# Replacements in a minibinder against a Bacteroidales transcriptional repressor

The target is a transcriptional repressor from Bacteroidales.

Target sequence: MESSEKFLRESGIRPTSTRVLIWEKINEVPFAFSLTDIENLIPDIDRSTIFRTLVVFEEHHLLHSIADGSGALKYCVAKSEEEQHVHITCNICHHTYCCKSLLVPKVEVPEGFQVIETSYVIKGICGECSKKISKYGYDGRQ

Starting binder: SRALARSLRRFIRRFRRFQASRDIEELALFFDLFEEFAARFDRNLDKLSRRIRRLYRSFVRSVRARARRLQQ

A model of the two together, with the target as the first chain:
Amino acid sequence: MESSEKFLRESGIRPTSTRVLIWEKINEVPFAFSLTDIENLIPDIDRSTIFRTLVVFEEHHLLHSIADGSGALKYCVAKSEEEQHVHITCNICHHTYCCKSLLVPKVEVPEGFQVIETSYVIKGICGECSKKISKYGYDGRQ
Amino acid sequence: SRALARSLRRFIRRFRRFQASRDIEELALFFDLFEEFAARFDRNLDKLSRRIRRLYRSFVRSVRARARRLQQ
Repeated sequence: MESSEKFLRESGIRPTSTRVLIWEKINEVPFAFSLTDIENLIPDIDRSTIFRTLVVFEEHHLLHSIADGSGALKYCVAKSEEEQHVHITCNICHHTYCCKSLLVPKVEVPEGFQVIETSYVIKGICGECSKKISKYGYDGRQ
Repeated sequence: SRALARSLRRFIRRFRRFQASRDIEELALFFDLFEEFAARFDRNLDKLSRRIRRLYRSFVRSVRARARRLQQ
């Protein structure tokens, strides 16, 4: 799409057809994704090409990476206000979501401490998985 | 130069994130990328402070030690 091509160019990325395709597929995924997830979505592009493209996107701050305990490095689309690192992981389906609507509270740090990064992780059970496991929870949904 | 020091710190941060990966094929791709980076960085070592050269050498040892552990 021409808007994706323009967006990549404005981000300092030469917008090859392969990079545009990968970027568009990334934006269709509603949760954090791995290299394997993208490989499965675009089987005609080899894994090495996808990997190097994800690296380029991360270097230009279009993606950020997270380790969510799944055993694979995951990525989320980054926003210009990328200083907040709120992620929610479902313990059932193991999807991780980057939640921009959740504000990370500002907390005071000890005198002389320099903050480099803040990461806020919430673990639980997503709504879809809750529906699947509410076999006996008709009256006292918890 | 400053640009070289920034690129090194960025690569170190990337390595730290990849240490959580158990995907062996993904890690192999990272190590290929690292060796390309190292080849470029080696050509410019003389232009860097002793402190940055020491950081770089320590980092190279860490990455290569990780790569060797995956060859068992």

All structures and binding effects here are predicted by computation, not measured.

## Trial 1: S to A at position 21, E to T at position 26

Q: Binder S21, in helix 1, grazes target G71, A72 and L73, while E26, in helix 2, rests on L35. Should I prioritize these replacements?

A: Yes, predicted binding rises, and this becomes the incumbent. A21 packs against target A67 and L73, and T26 reaches F51 as well as L35. Binder D23 trades its R47 salt bridge for contacts with A72 and L73's backbone. Less polar side chains probably suit these hydrophobic surroundings.

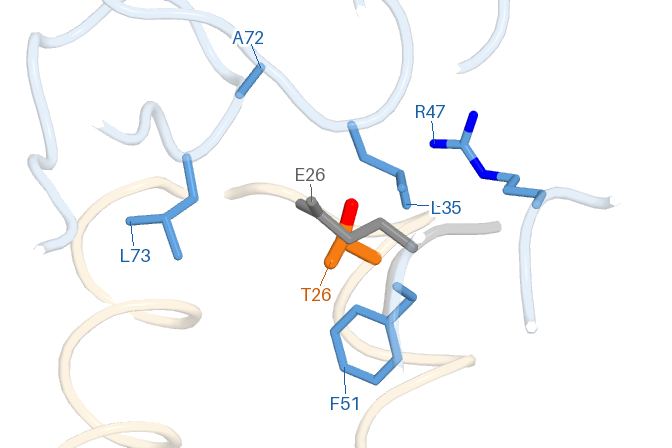
E to T at position 26 near target L35 and F51, with old side chains gray, new ones orange and target residues blue. In every panel, a dashed line is a polar contact in that particular model; the text goes by what most predictions agree on, which may be fewer bonds.

## Trial 2: R to A at position 14, L to H at position 29, L to W at position 33

Q: In helix 1, binder R14 touches target V55 and forms salt bridges with E58 and E59. In helix 2, L29 covers R47, S48 and F51, and L33 covers F51 and V55. Should these replacements be avoided?

A: Yes, predicted binding drops sharply, and no reliable pose emerges. Polar histidine and bulky tryptophan may fit poorly around F51.

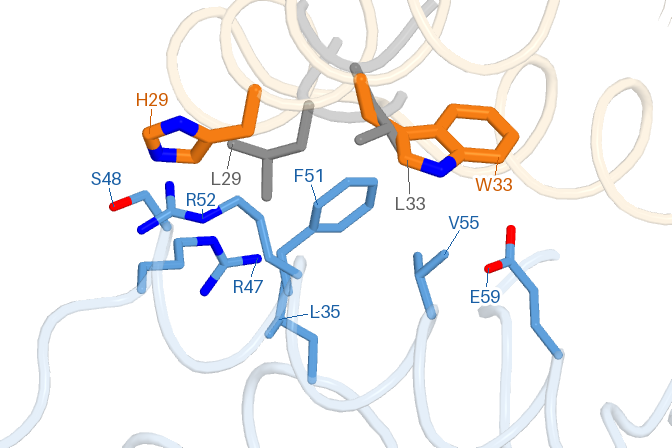
L to H at position 29 and L to W at position 33, near target F51 and V55.

## Trial 3: R to K at position 14, R to Y at position 17, D to I at position 23

Q: Binder R14 and R17 both pair with target E58, R17 hydrogen-bonds to S65, and loop residue D23 bonds to L73's backbone. Would these replacements make the complex more or less stable?

A: Much less stable, by prediction, with an uncertain pose. Isoleucine's side chain cannot hydrogen-bond, which may contribute.

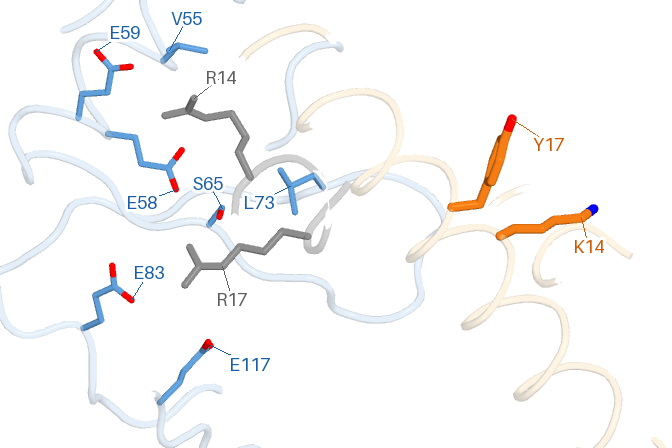
R to Y at position 17 and R to K at position 14, overlaid on the earlier pose near target E58 and S65.

## Trial 4: R to Q at position 22, L to G at position 29, F to A at position 30

Q: Binder R22, in the loop, brushes target G71. L29 lies against F51, which F30 skims. Do these replacements bring stronger binding than the incumbent's?

A: No, modelled binding weakens greatly, without a dependable pose. Glycine and alanine remove hydrophobic bulk, and glycine may loosen helix 2.

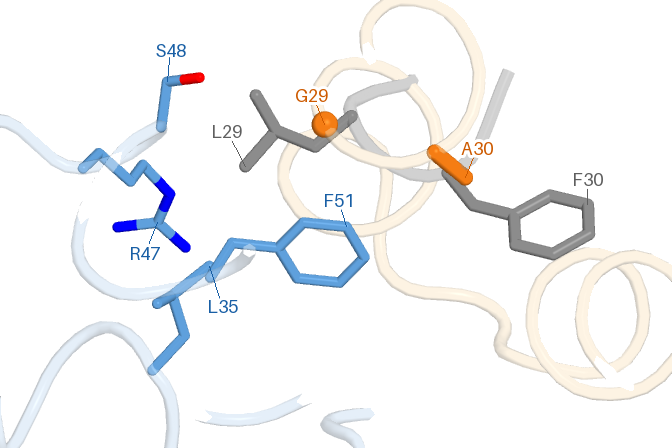
L to G at position 29 and F to A at position 30, near target R47 and F51.

## Trial 5: R to V at position 14, R to L at position 17, R to E at position 66

Q: Binder R14 and R17 engage target E58, while R66, in helix 3, has no steady contact. Would these replacements be worth keeping?

A: No, predicted binding declines steeply. V14 hardly reaches E58, and L17 packs against S65. Losing both salt bridges to E58 without a polar substitute may be costly.

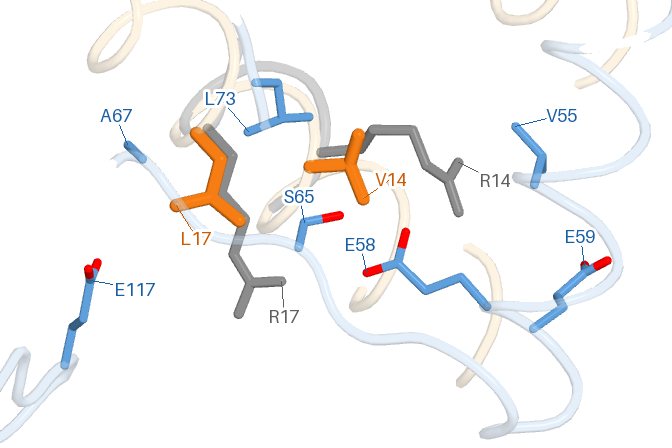
R to L at position 17 and R to V at position 14, near target E58 and S65.

## Trial 6: D to V at position 32, E to D at position 36

Q: In helix 2, binder D32 grazes target R52 and E36 forms a salt bridge with it. Is this variant likely to gain or lose affinity?

A: It is predicted to lose a great deal, and its placement is uncertain. One acid disappears and the other shortens, perhaps leaving R52 unpaired.

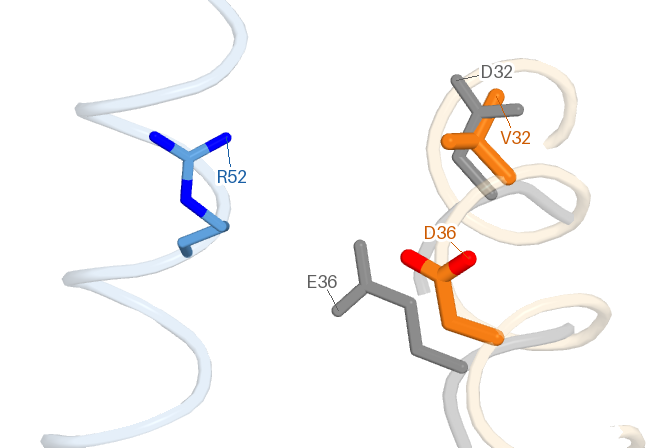
E to D at position 36 and D to V at position 32, beside target R52.

## Trial 7: R to A at position 10, F to Q at position 18, L to H at position 29

Q: In helix 1, binder R10 skims target E59 and F18 contacts F51 and L73. L29 also meets F51. Should I prioritize these replacements?

A: No, predicted binding falls far. A10 still skims E59 and H29 keeps leucine's contacts, but Q18 retains only L73. Polar groups may suit this hydrophobic patch poorly.

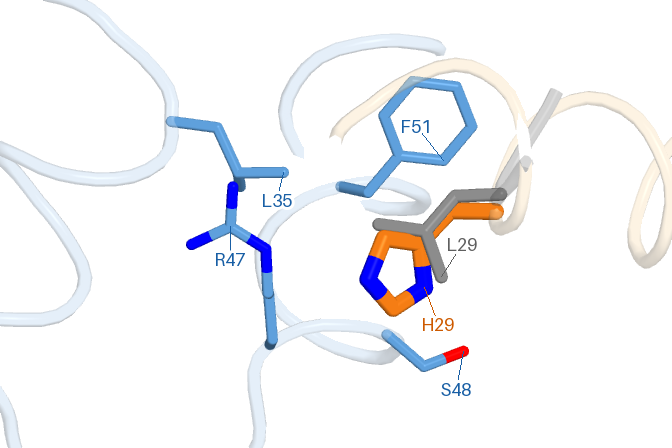
L to H at position 29, near target R47, S48 and F51.

## Trial 8: F to D at position 18, R to K at position 22, D to E at position 23

Q: Binder F18 contacts target F51 and L73, R22 brushes G71, and D23 holds L73's backbone. Should these replacements be avoided?

A: Yes, computed binding drops heavily, and no trustworthy pose forms. Burying aspartate's charge beside L73 is a plausible cause.

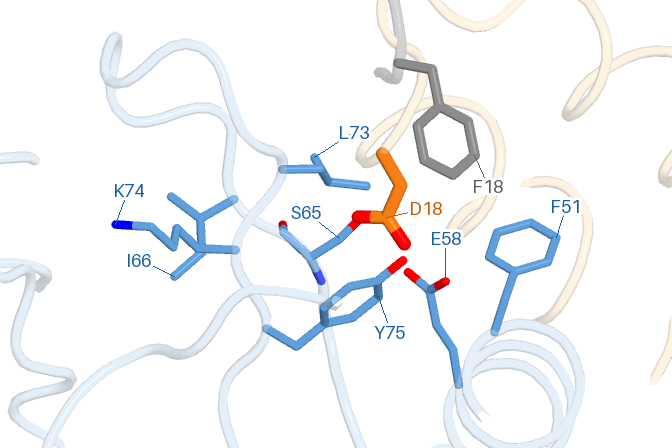
F to D at position 18, overlaid on the earlier pose near target F51 and L73.

## Trial 9: A to R at position 21, F to W at position 30, L to M at position 33

Q: Binder A21 sits against target A67 and L73, F30 skims F51, and L33 covers F51 and V55. Would these replacements make the complex more or less stable?

A: Far less stable, as modelled. R21 reaches target E58 and S65, W30 packs against F51 and V55, and M33 adds R52. However, the binder shifts and its F18 loses F51 and L73, suggesting that the added bulk displaces useful packing.

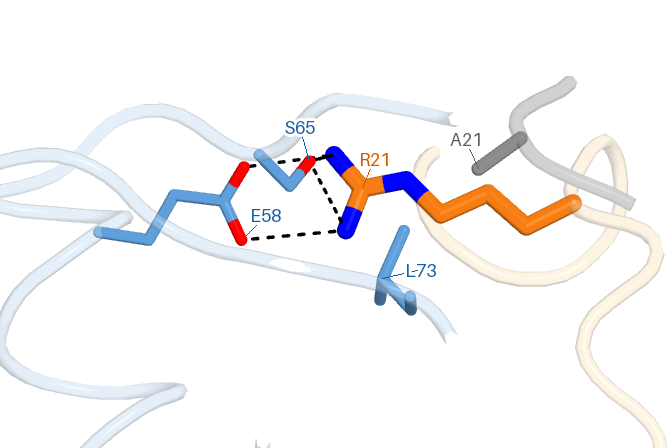
A to R at position 21, with the old binder overlaid on the new pose near target E58, S65 and L73.

## Trial 10: F to N at position 30, L to G at position 33

Q: Binder F30 borders target F51, and L33 rests on F51 and V55. Do these replacements strengthen binding?

A: No, predicted binding is much weaker and the pose unresolved. Helix 2 probably loses too much hydrophobic surface.

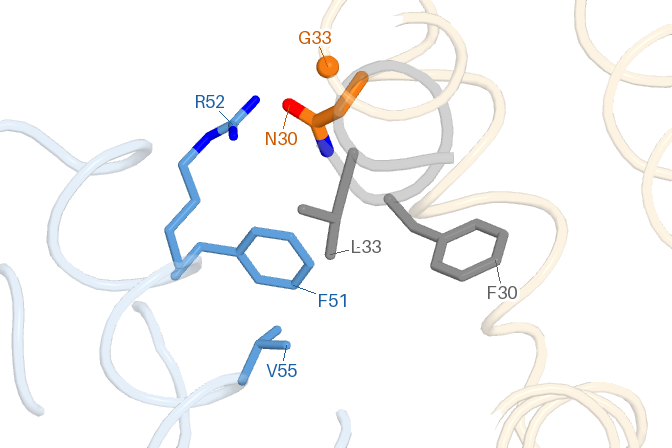
L to G at position 33 and F to N at position 30, overlaid on the earlier pose near target F51 and V55.

## Trial 11: R to Q at position 14, F to L at position 18, Q to N at position 71

Q: Binder R14 pairs with target E58 and E59, F18 contacts F51 and L73, and Q71, in helix 3, has no steady partner. Would these replacements be worth keeping?

A: Yes, predicted binding improves, giving a new incumbent. Q14 lightly touches target F51, V55, E58 and Y75, L18 keeps L73, and N71 stays unengaged. Binder R17 gains packing against S65, and L33 against R52. R14's salt bridges appear dispensable here, though the contacts do not clearly explain the gain.

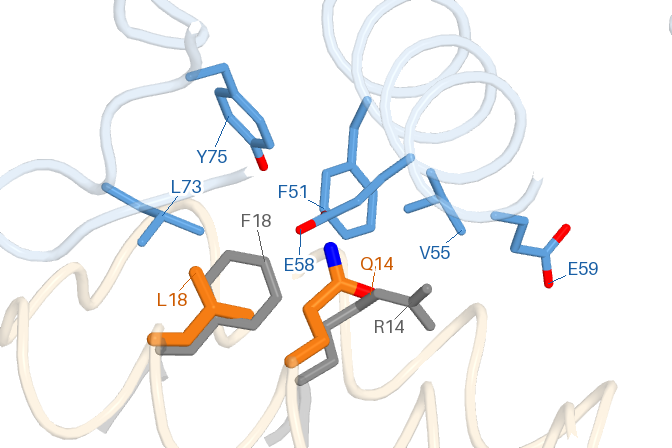
R to Q at position 14 and F to L at position 18, near target E58 and L73.

## Trial 12: R to I at position 22, L to K at position 29, F to M at position 30

Q: Binder R22 grazes target G71, L29 covers R47, S48 and F51, and F30 skims F51. Is this variant likely to gain or lose affinity?

A: A large loss is predicted, with no convincing pose. Lysine's positive charge may be unwelcome beside R47 and F51.

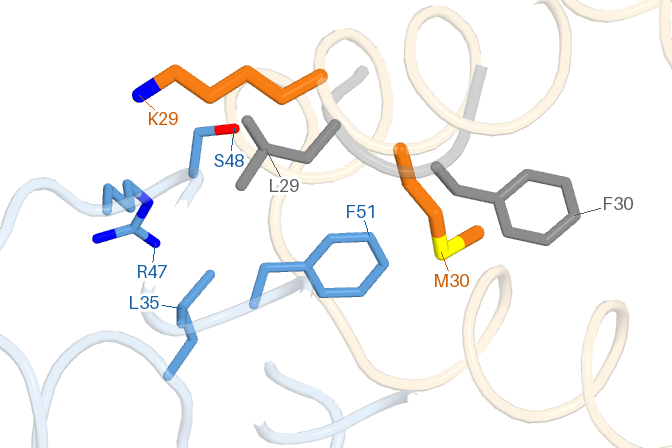
L to K at position 29 and F to M at position 30, overlaid on the earlier pose near target R47 and F51.

## Trial 13: R to Q at position 10, E to A at position 25, L to A at position 29

Q: Binder R10 now pairs with target E59. In helix 2, E25 pairs with R47, which L29 also touches. Should I prioritize these replacements?

A: No, predicted binding falls markedly. Q10 contacts E58 and E59 and bonds to V55's backbone, but A25 scarcely reaches R47 and A29 keeps only F51. Releasing R47 likely hurts.

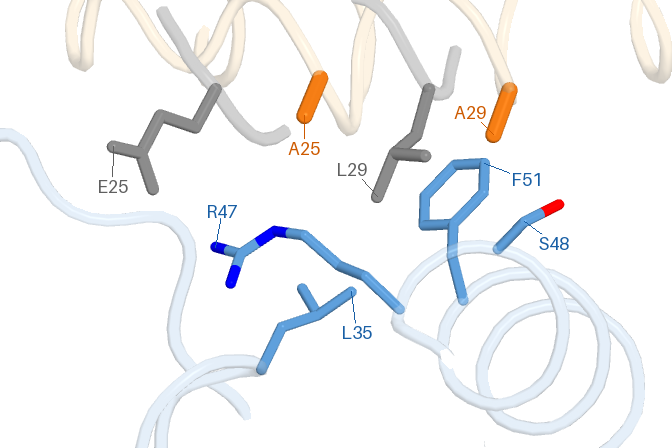
L to A at position 29 and E to A at position 25, near target R47 and F51.

## Trial 14: A to Q at position 20, F to A at position 30

Q: Binder A20, in helix 1, brushes target A67, and F30 brushes F51. Should these replacements be avoided?

A: Yes, modelled binding drops substantially. Both new residues make only glancing contact, while binder A21 loses A67 and L73. Either replacement could be disturbing how the helices sit.

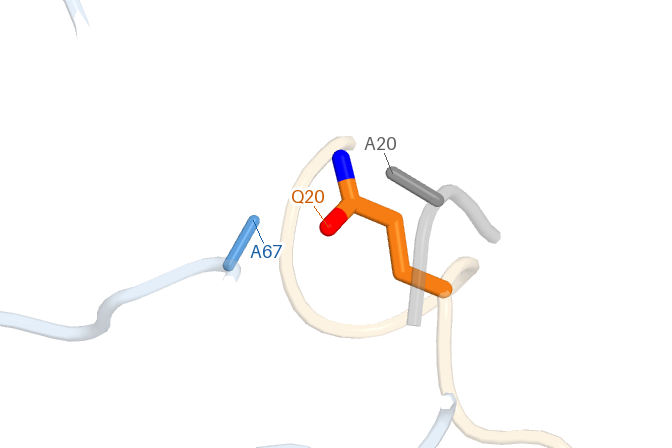
A to Q at position 20, beside target A67.

## Trial 15: R to L at position 10, R to L at position 17, A to R at position 28

Q: Binder R10 pairs with target E59, and R17 pairs with E58 and E117 and bonds to S65. A28, in helix 2, has no steady contact. Would these replacements make the complex more or less stable?

A: More stable, by prediction, and this becomes the incumbent. L10 packs against target E58 and E59, L17 against S65 and L73, and R28 stays unengaged. Binder A21 loses its packing, but S7 gains a hydrogen bond to E59 and R13 bonds to S65. L17 also appeared in trial 5, so its value may depend on neighbors, such as Q14, supplying polar contacts.

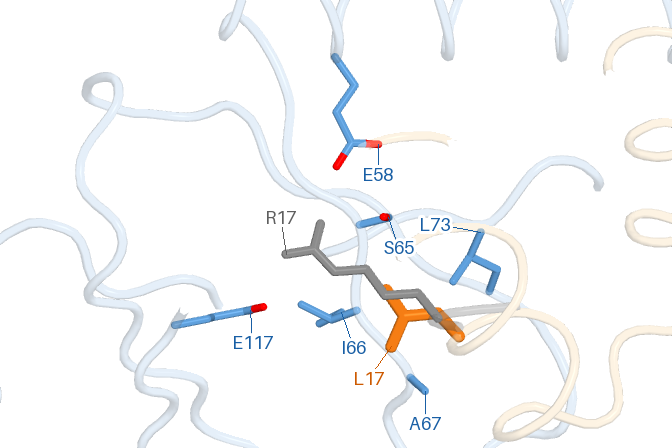
R to L at position 17, near target S65 and L73.

## Trial 16: R to Q at position 13, E to Y at position 25, F to R at position 30

Q: Binder R13, in helix 1, engages target E58, E117 and S65. E25 pairs with R47, and F30 now packs against F51. Do these replacements strengthen binding?

A: No, predicted binding weakens severely, leaving the pose in doubt. Removing charge pairs on both helices while putting a charge beside F51 probably explains it.

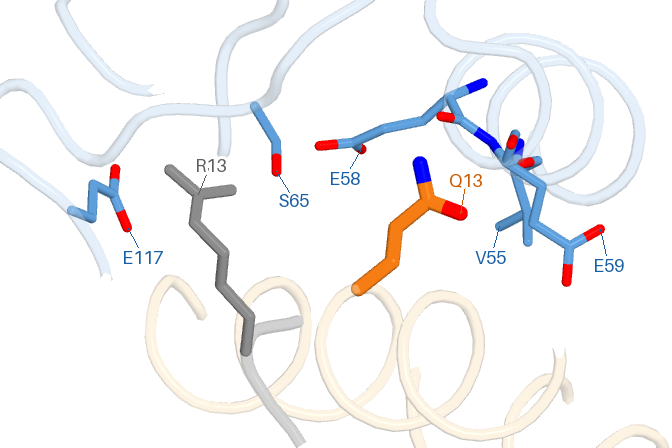
R to Q at position 13, overlaid on the earlier pose near target E58, S65 and E117.

## Trial 17: F to Q at position 11, L to S at position 29, F to M at position 30

Q: Binder F11, in helix 1, skims target E59. L29 covers R47, S48 and F51, and F30 meets F51. Would these replacements be worth keeping?

A: No, computed binding declines greatly. Q11 grazes V55, S29 bonds to R47, and both S29 and M30 touch F51, but binder L33 loses V55. A hydrogen bond may be a poor substitute for leucine's packing.

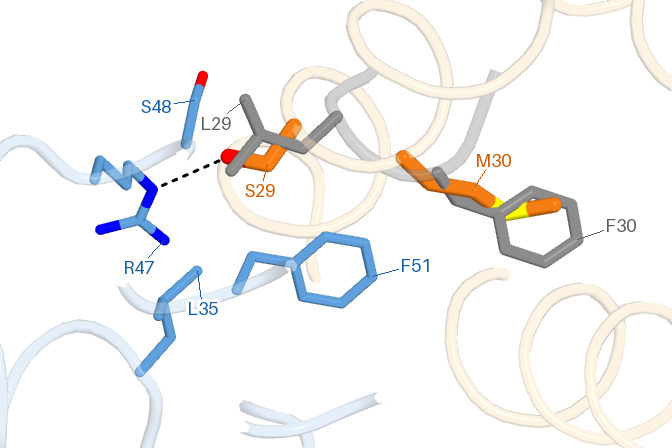
L to S at position 29 and F to M at position 30, near target R47 and F51.

## What this target wants from a binder

The best design comes from trial 15 and carries the replacements of trials 1, 11 and 15. It is predicted to bind far better than the starting binder, with a confidently modelled interface.

Final binder: SRALARSLRLFIRQFRLLQAARDIETLRLFFDLFEEFAARFDRNLDKLSRRIRRLYRSFVRSVRARARRLNQ

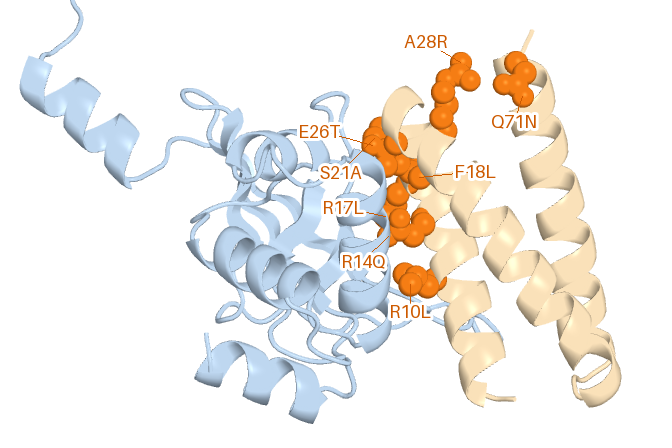
The whole final complex, with the target pale blue, the binder pale orange and side chains that differ from the start as orange spheres.

The predictions favor hydrophobic cover for target F51 and V55 from binder L29, F30 and L33, with T26 bridging L35 and F51. On helix 1, they favor L17 and L18 against target L73, and L10 alongside E58 and E59.

Around this core they favor polar partners. Binder E25 and E36 pair with target R47 and R52, R13 and R16 pair with E117, and D23 holds L73's backbone. Binder R13 and Q14 engage E58 and S65, and S7 bonds to E59.

They disfavor small or polar residues at binder positions 29 and 30, polar ones at 18, glycine or tryptophan at 33, arginine at 21, and loss or shortening of the acids at 25 and 36. Because replacements always come in groups, each single-position preference remains an inference.